A phenylalanine near the C-terminal end of the target, flanked in sequence by a tyrosine and acidic residues, was the most distinctive residue of the site. The target was the Immunity protein 63 domain-containing protein from Myroides, and the binder was a helical minibinder of 63 residues.

Target sequence: MPYLMEKDKEVELKIRNKIAQLVKKVEGVPEEFIPQLNVSNDFASPYIDIGFGGAVYLVVRERGVEYERTYYPEVDLLIKEVFKRIAFQLAVRDEAEQRKNEADYSFDKIEKLQLDYLNKFDLE

Starting binder: MRRRRKLSDEERARLVSQYLREFGIKGLDASEYLKAVNFVKARVKDYDEDKVREAVKLYKEEL

A model of the two together, with the target as the first chain:
Amino acid sequence: MPYLMEKDKEVELKIRNKIAQLVKKVEGVPEEFIPQLNVSNDFASPYIDIGFGGAVYLVVRERGVEYERTYYPEVDLLIKEVFKRIAFQLAVRDEAEQRKNEADYSFDKIEKLQLDYLNKFDLE
Amino acid sequence: MRRRRKLSDEERARLVSQYLREFGIKGLDASEYLKAVNFVKARVKDYDEDKVREAVKLYKEEL
């Protein structure tokens, strides 16, 4: 077992703990909005990949093709991006629920809702 | 003149909403709308309205 596996597990635990802590700040975050760690998907939903030496990436794949692989030099930078994306998904959900019988997509409302969620997560 | 810049999440959502309306696709629920946005994100990295439009058109064909 390479000694660098300890670093990978350390980084993974830190990410899992930070995500769990932050998700609690907002009621009702769906599990499917939270990127999984080291579990690839092919549905264009972001997931977190922890590579050699604890290097952290946010990855998007669809049908076997990798469309995004973004390196984060610090866990806190990854967490910022993850929760920006979670806040967006929550905002889209809320806007869709609020417009029920209306066909118009209100991006201004989505943007305001996303900012409100970001403030609740205390990331910006 | 075209400038090289990334398509921001905000710009993507705005353009996706615009082109969904243009194509007459109305009333998508949150899951379907998010799939459209992610579909475009996977295919269009730089700001390019025509490429976003074509990506939304492809998404429409998969509905």
């Amino acid at each position: 077992m390479p000694y660098l596996m300890e670093k990978d597990k350390e980084v993974e635990l830190k990410i899992r703990n930070k995500i769990a802590q932050l998700v609690k700040k907002v009621e009702g975050v769906p599990e499917e909005f939270i990127p999984q760690l080291n579990v690839s998907n092919d549905f264009a939903s972001p997931y977190i990949d922890i590579g050699f030496g604890g290097a952290v990436y946010l990855v998007v794949r669809e049908r076997g093709v990798e469309y995004e692989r973004t390196y984060y030099p610090e866990v806190d930078l990854l967490i910022k991006e993850v929760f920006k994306r979670i806040a967006f998904q929550l905002a889209v959900r809320d806007e869709a629920e609020q417009r029920k019988n209306e066909a118009d997509y209100s991006f201004d409302k989505i943007e305001k809702l996303q900012l409100d969620y970001l403030n609740k997560f205390d990331l910006e | 003149m075209r400038r090289r810049r990334k398509l921001s999440d905000e710009e993507r959502a705005r353009l996706v909403s615009q082109y969904l309306r243009e194509f007459g696709i109305k009333g998508l629920d949150a899951s379907e709308y998010l799939k459209a946005v992610n579909f475009v994100k996977a295919r269009v990295k730089d700001y390019d309205e025509d490429k976003v439009r074509e990506a939304v058109k492809l998404y429409k064909e998969e509905l």

Every structure here was predicted, and every outcome reflects a computed assessment of the interface, not a measurement. Each step made mutations in the template, the best binder up to that point. The first template was the starting design, which could not be placed on the target with confidence.

Step 1 made G27I and L34A, and the design ranked lower than the template. It replaced a flexible loop glycine with a branched side chain and trimmed a leucine on helix 2. The placement remained uncertain, so no contact could explain the result.

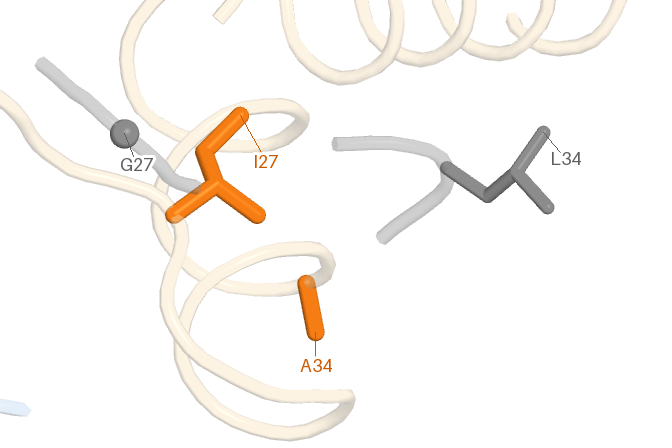
L34A and G27I, with the old binder laid onto the new pose, old side chains gray and new ones orange; target residues, blue in close-ups, were too distant to draw here. Each close-up shows one of several predicted models, with close polar atoms joined by dashes; some don't hold up in repeat predictions, and the text doesn't count them.

Step 2, L20I with G27Y, underperformed in silico. Helix 1 took a β-branched residue and the loop an aromatic ring, again without a reliable pose. Both replacements of binder G27 had lost ground, which could mean that the loop needed glycine, although neither was made alone.

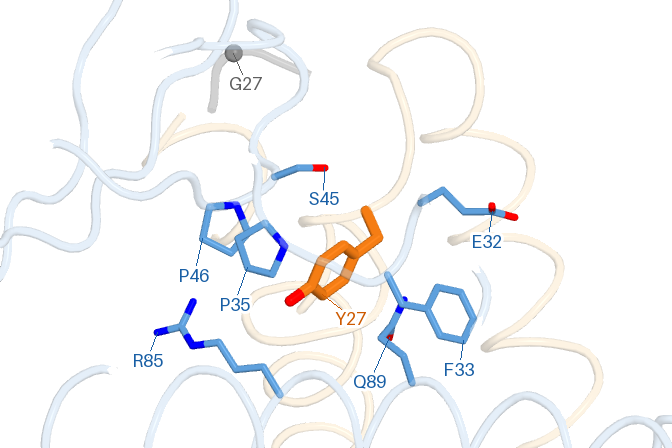
G27Y, with the old binder laid onto the new pose, near target E32, F33, R85 and Q89.

In step 3, L34Y, K41W and A42F together ranked lower. Adding aromatic bulk along helix 2 did not settle the binder on the target, and there were no dependable contacts to interpret.

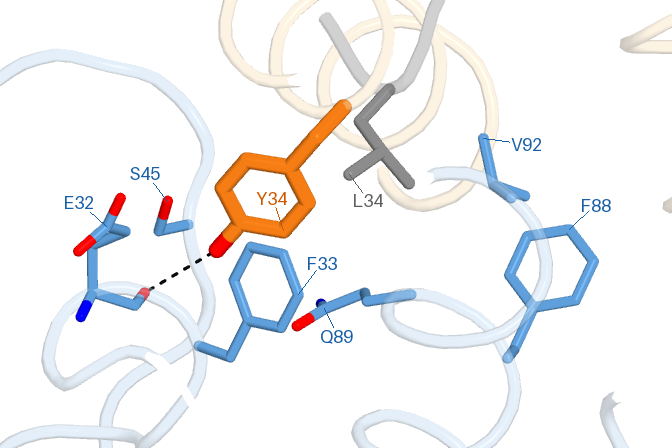
L34Y with target E32, F33, S45, F88, Q89 and V92.

Step 4 introduced Y33F and K35R, outperformed the starting design in silico and became the template. A defined pose appeared, with binder F33 against target V92, Y105 and F107, and binder R35 against target F43. Removing the tyrosine hydroxyl plausibly let the ring settle into this largely nonpolar patch without burying a polar group. The two mutations arrived together, however, so their shares of the gain were unknown.

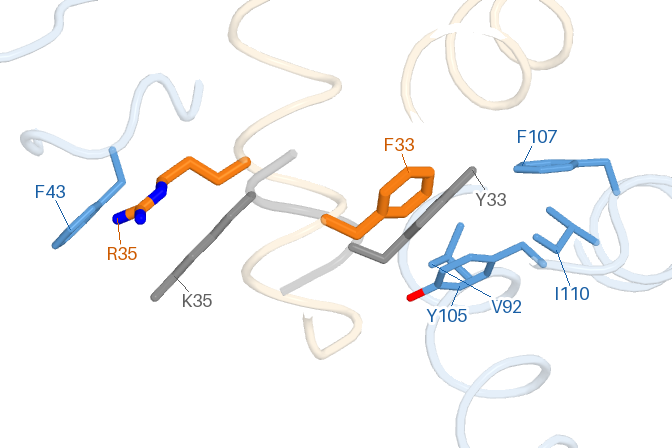
Y33F and K35R with target F43, V92, Y105, F107 and I110.

With E10L and E62R, step 5 ranked far higher, and both mutations were carried forward. On helix 1, binder E10 had lain close to the like charges of target D108 and E111, whereas L10 nestled against target F107, I110 and E111. On helix 3, the binder's glutamate had formed a salt bridge with target R63 while sitting near the like charge of target E62. Arginine reversed this arrangement, bridging to target E62 and resting against R63 despite their shared positive charge. Binder D9 also gained contact with target F88. Exchanging repulsion for hydrophobic packing at position 10 seemed the clearer benefit, but neither mutation was isolated.

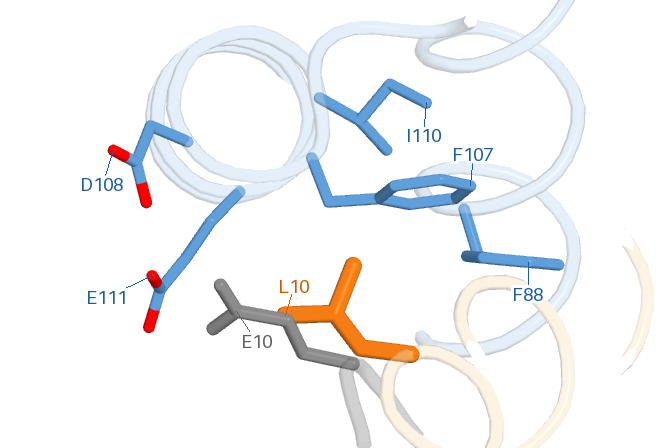
E10L with target F88, F107, D108, I110 and E111.

Step 6 paired D29N with F33G and ranked far lower. Loop position 29 only grazed target Y105 as either residue. Glycine at 33 gave up the ring's contacts with target V92, Y105 and F107. Binder A13, S17 and A30 also came away from target F88, F107 and V92, respectively, although L10 reached F88. The missing ring was the likelier cause, and glycine may have loosened helix 2 as well.

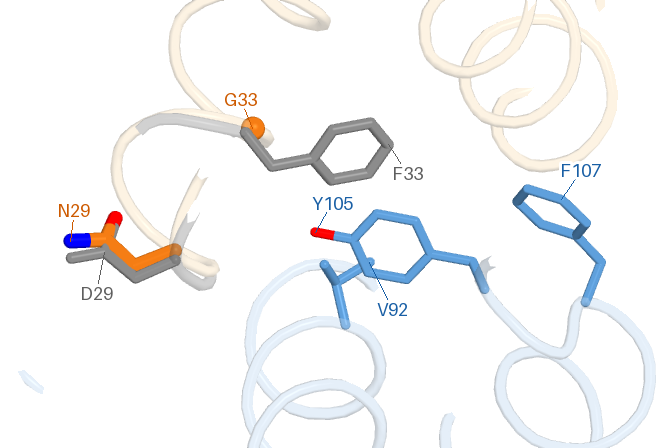
F33G and D29N with target V92, Y105 and F107.

A13V and R35L, in step 7, underperformed by a wide margin in silico. Valine kept alanine's contacts with target F88 and F107 and added Y105, while leucine lost the faint touch of R35 on target F43. Meanwhile binder S17 and F33 lost target F107, and A30 lost target V92. One reading was that the larger side chain at 13 acted as a wedge, touching more of the target itself while holding its neighbours away.

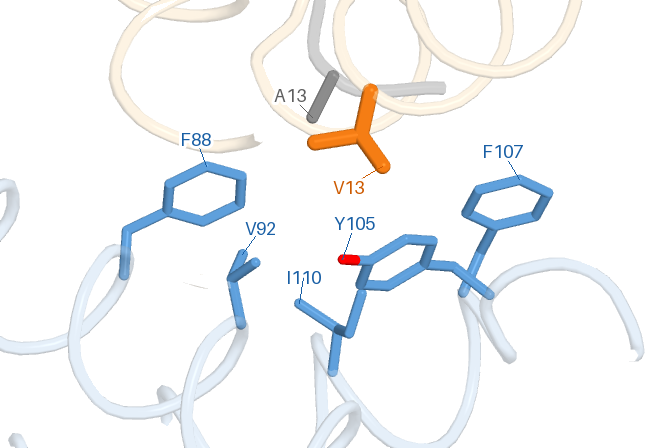
A13V with target F88, V92, Y105, F107 and I110.

Step 8 combined R21A, A42E and R62M, and the result ranked far lower. Alanine at 21 abandoned the packing and salt bridge with target D104. Methionine at 62 lost the bridge to target E62 and scarcely reached R63. Glutamate at 42 kept target Y67 and added V60, but brought a charge against a nonpolar side chain. All three mutations made the binder more negative opposite an acid-rich surface, a plausible shared cause of the drop.

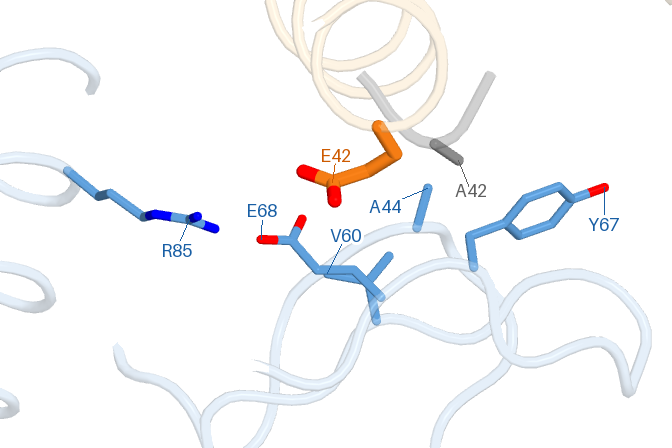
A42E with target A44, V60, Y67, E68 and R85.

Step 9 made D9Q, I25V and D29S; it ranked higher and became the template. Glutamine lay on target F88 as aspartate had, position 25 still had no lasting contact, and position 29 still only brushed target Y105. Elsewhere, binder S31 gained a hydrogen bond to target E32. A neutral residue with better helix propensity may have suited the spot beside F88, but the contacts did not single out any of the three mutations.

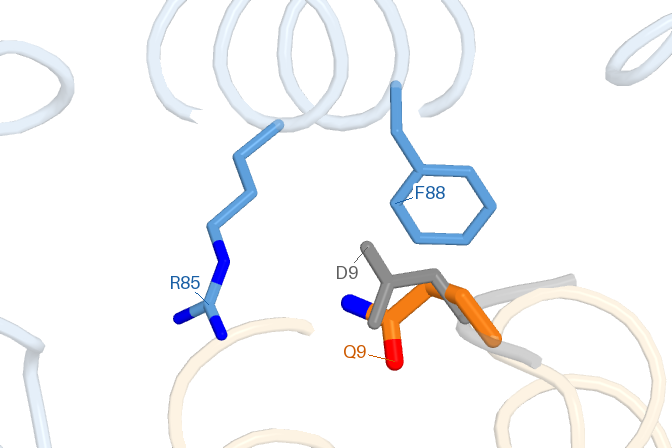
D9Q with target R85 and F88.

In step 10, R14K with L34I underperformed the template in silico. Lysine kept the arginine's contact with target F107. Binder L34 had fitted among target F33, F88, Q89 and V92, whereas isoleucine held only Q89 and V92, and binder N38 lost target A44. Isoleucine branches closer to the backbone than leucine, which may have made it a poorer fit for this aromatic-lined pocket.

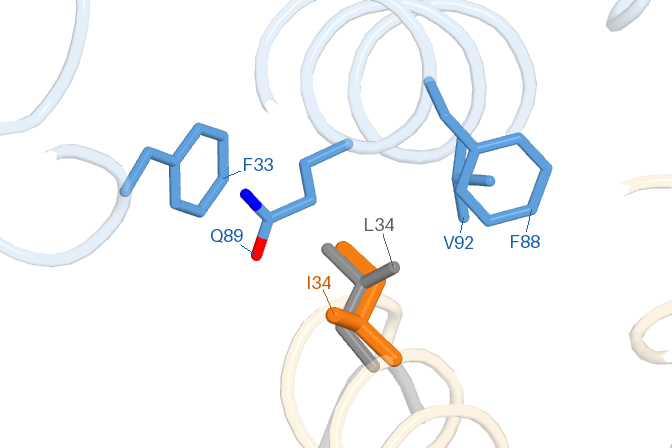
L34I with target F33, F88, Q89 and V92.

Step 11 tried R14K and L34I with E32Q added, and ranked lower than the template. Binder position 32 had no persistent contact in either form, and K14 stayed on target F107. This time I34 kept target F33, but it again missed F88, and binder N38 again left target A44. Removing a negative charge that had no partner on the target did not rescue the pair.

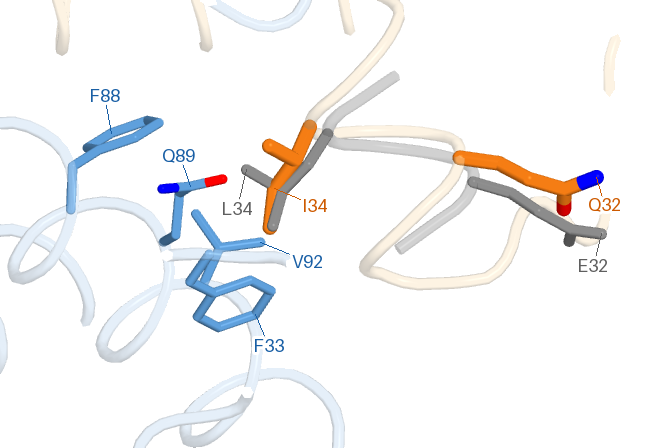
L34I and E32Q with target F33, F88, Q89 and V92.

V16A and S17A ranked far lower in step 12. Position 16 had no stable contact before or after, and alanine at 17 still met target F107. The changes appeared farther away: binder L28 gained a backbone hydrogen bond to target Y105, while S31 lost its bond to target E32 and K45 its salt bridge to target E68. The local contacts did not explain so large a drop. V16 may have supported the binder's own fold, and with it the position of helix 2.

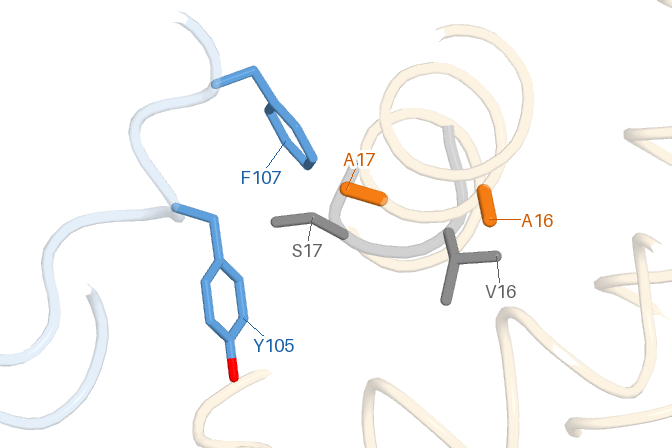
S17A and V16A with target Y105 and F107.

Step 13, L34I with L58E, underperformed heavily in silico. Isoleucine lost target F33 and F88, binder N38 lost target A44, and binder R62 no longer rested on target R63. Position 58 made no regular contact with the target as either residue. Because the fall was larger than in the other L34I steps, glutamate may have added a cost by disturbing the packing of helix 3.

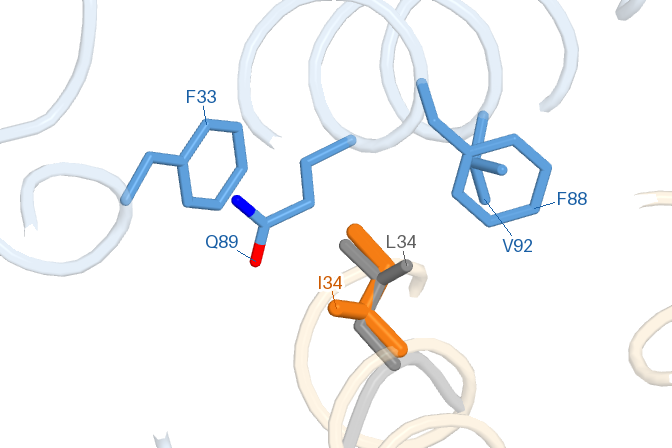
L34I beside target F33, F88, Q89 and V92.

Step 14 brought R14K and V37T, which ranked lower. Lysine again kept target F107, and position 37 had no consistent target contact, so the interface offered no explanation. A polar threonine might have been unwelcome where valine served the binder's own core.

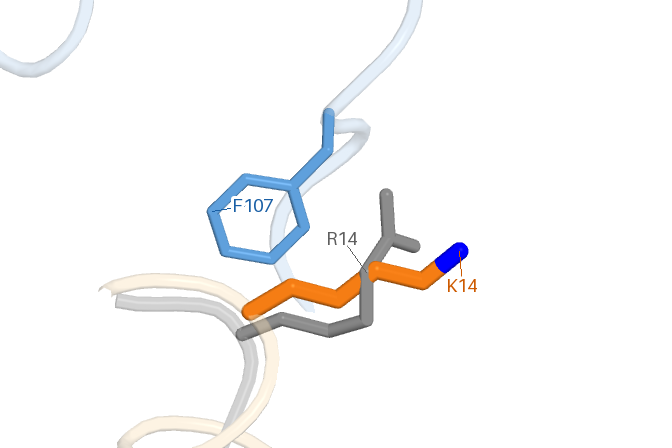
R14K with target F107.

With Q9S and F39L, step 15 ranked far lower than the template. The short serine hardly reached target F88, and binder S31 lost its hydrogen bond to target E32. Leucine at 39 made fuller contact with target A44 and E62 than phenylalanine had, yet the design still fell. Uncovering F88 was a possible cause, as was the loss of some structural role of binder F39.

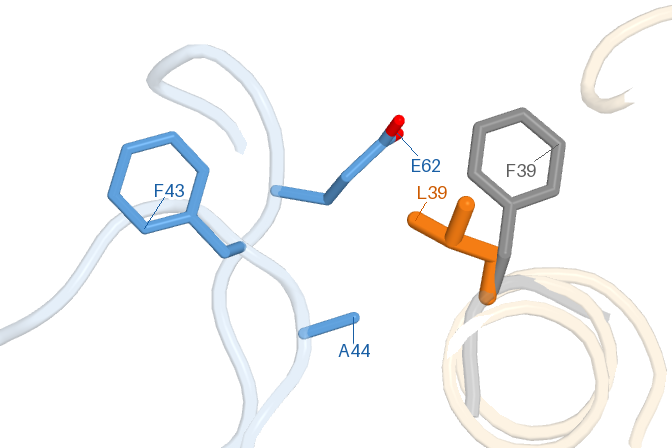
F39L with target F43, A44 and E62.

Step 16 made R14K and S31I and ranked about level with the template, which was kept. Lysine remained on target F107, and isoleucine exchanged the hydrogen bond to target E32 for packing against the same residue. Unless the two mutations offset each other, that bond was replaceable and lysine was tolerated at 14. This pointed to L34I and V37T as the likelier liabilities in the earlier R14K steps.

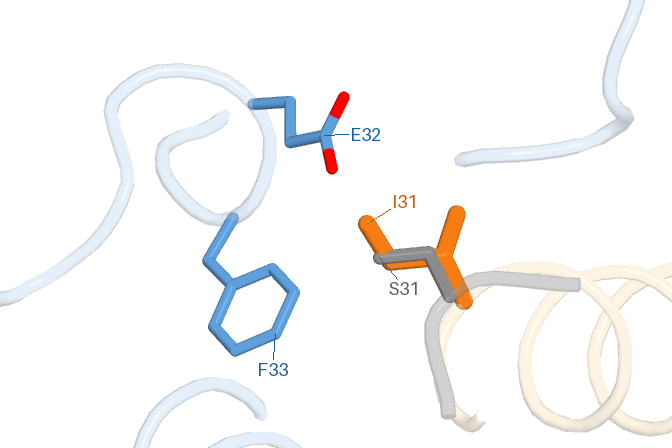
S31I with target E32 and F33.

In step 17, F33I and L34F greatly underperformed in silico. The template's F33 had lain on target V92, Y105 and F107, and its L34 among target F33, F88, Q89 and V92, but the variant could no longer be placed reliably. Both positions were still hydrophobic, so shape, and which of them carried the ring, appeared to matter.

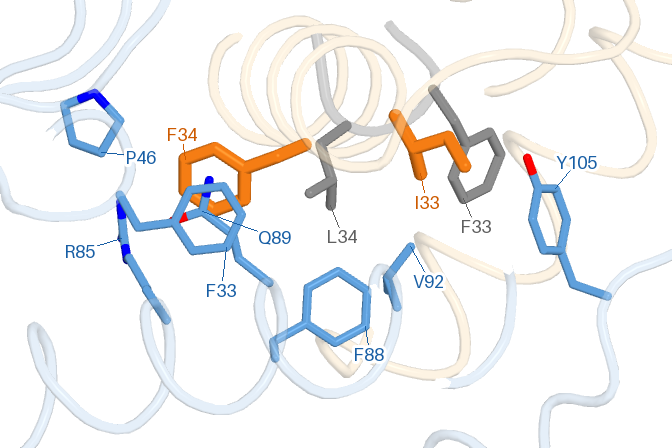
L34F and F33I with target F33, F88, Q89, V92 and Y105.

Step 18 combined R21K with K41E and ranked far lower. Lysine at 21 preserved the packing and salt bridge with target D104. Binder K41 had bridged to target E68 while lying near the positive R85, and glutamate bridged to R85 instead. Although that trade looked reasonable locally, binder A13 lost target F107 and R62 lost its packing on target R63. Switching partners may have shifted the binder or left an acid too near target E68, though R21K could also have contributed.

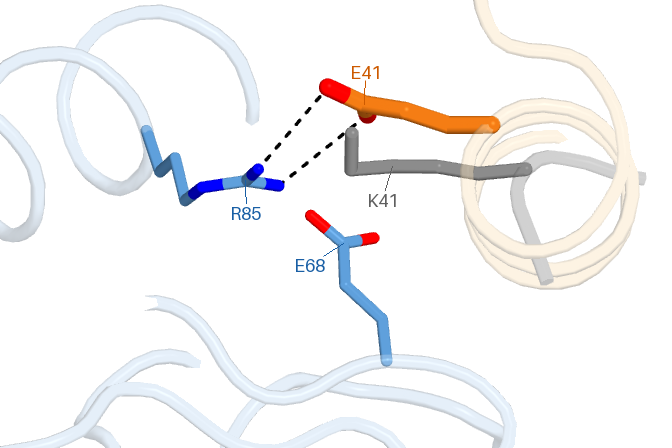
K41E with target E68 and R85.

The best design overall was the template from step 9, carrying D9Q, E10L, I25V, D29S, Y33F, K35R and E62R. It ranked far higher than the start, and its interface was predicted with confidence.

Final binder: MRRRRKLSQLERARLVSQYLREFGVKGLSASEFLRAVNFVKARVKDYDEDKVREAVKLYKERL

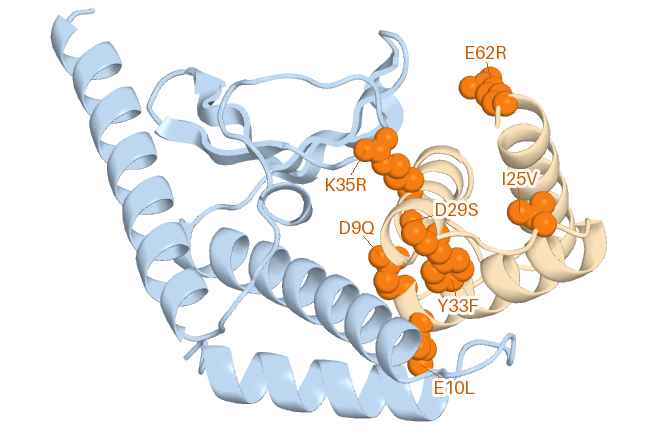
The whole final complex, with the target pale blue, the binder pale orange and the side chains that differ from the start as orange spheres.

The predictions favored a closely fitted hydrophobic centre over target F88, V92, Y105 and F107. On helix 2, this meant phenylalanine at binder position 33 and leucine at 34. On helix 1, it meant leucine instead of an acid at 10, a small alanine at 13, and a neutral side chain long enough to reach target F88 at 9. Binder R14 and S17 also lay against target F107. Lysine appeared acceptable at 14, as did isoleucine in place of serine at 31.

Around that centre, the predictions favored basic binder residues facing the target's acids: R21 for D104, K41 and K45 for E68, and R43 and R62 for E62. Because mutations always came in groups, each preference for a single position remained an inference. The changes to avoid, on this computed evidence, were removing the ring at 33, β-branching at 13 or 34, an aromatic residue at 34, and acids at 41 or 42. The predictions also favored keeping the hydrophobic binder residues V16, V37 and L58, even though none held a contact with the target.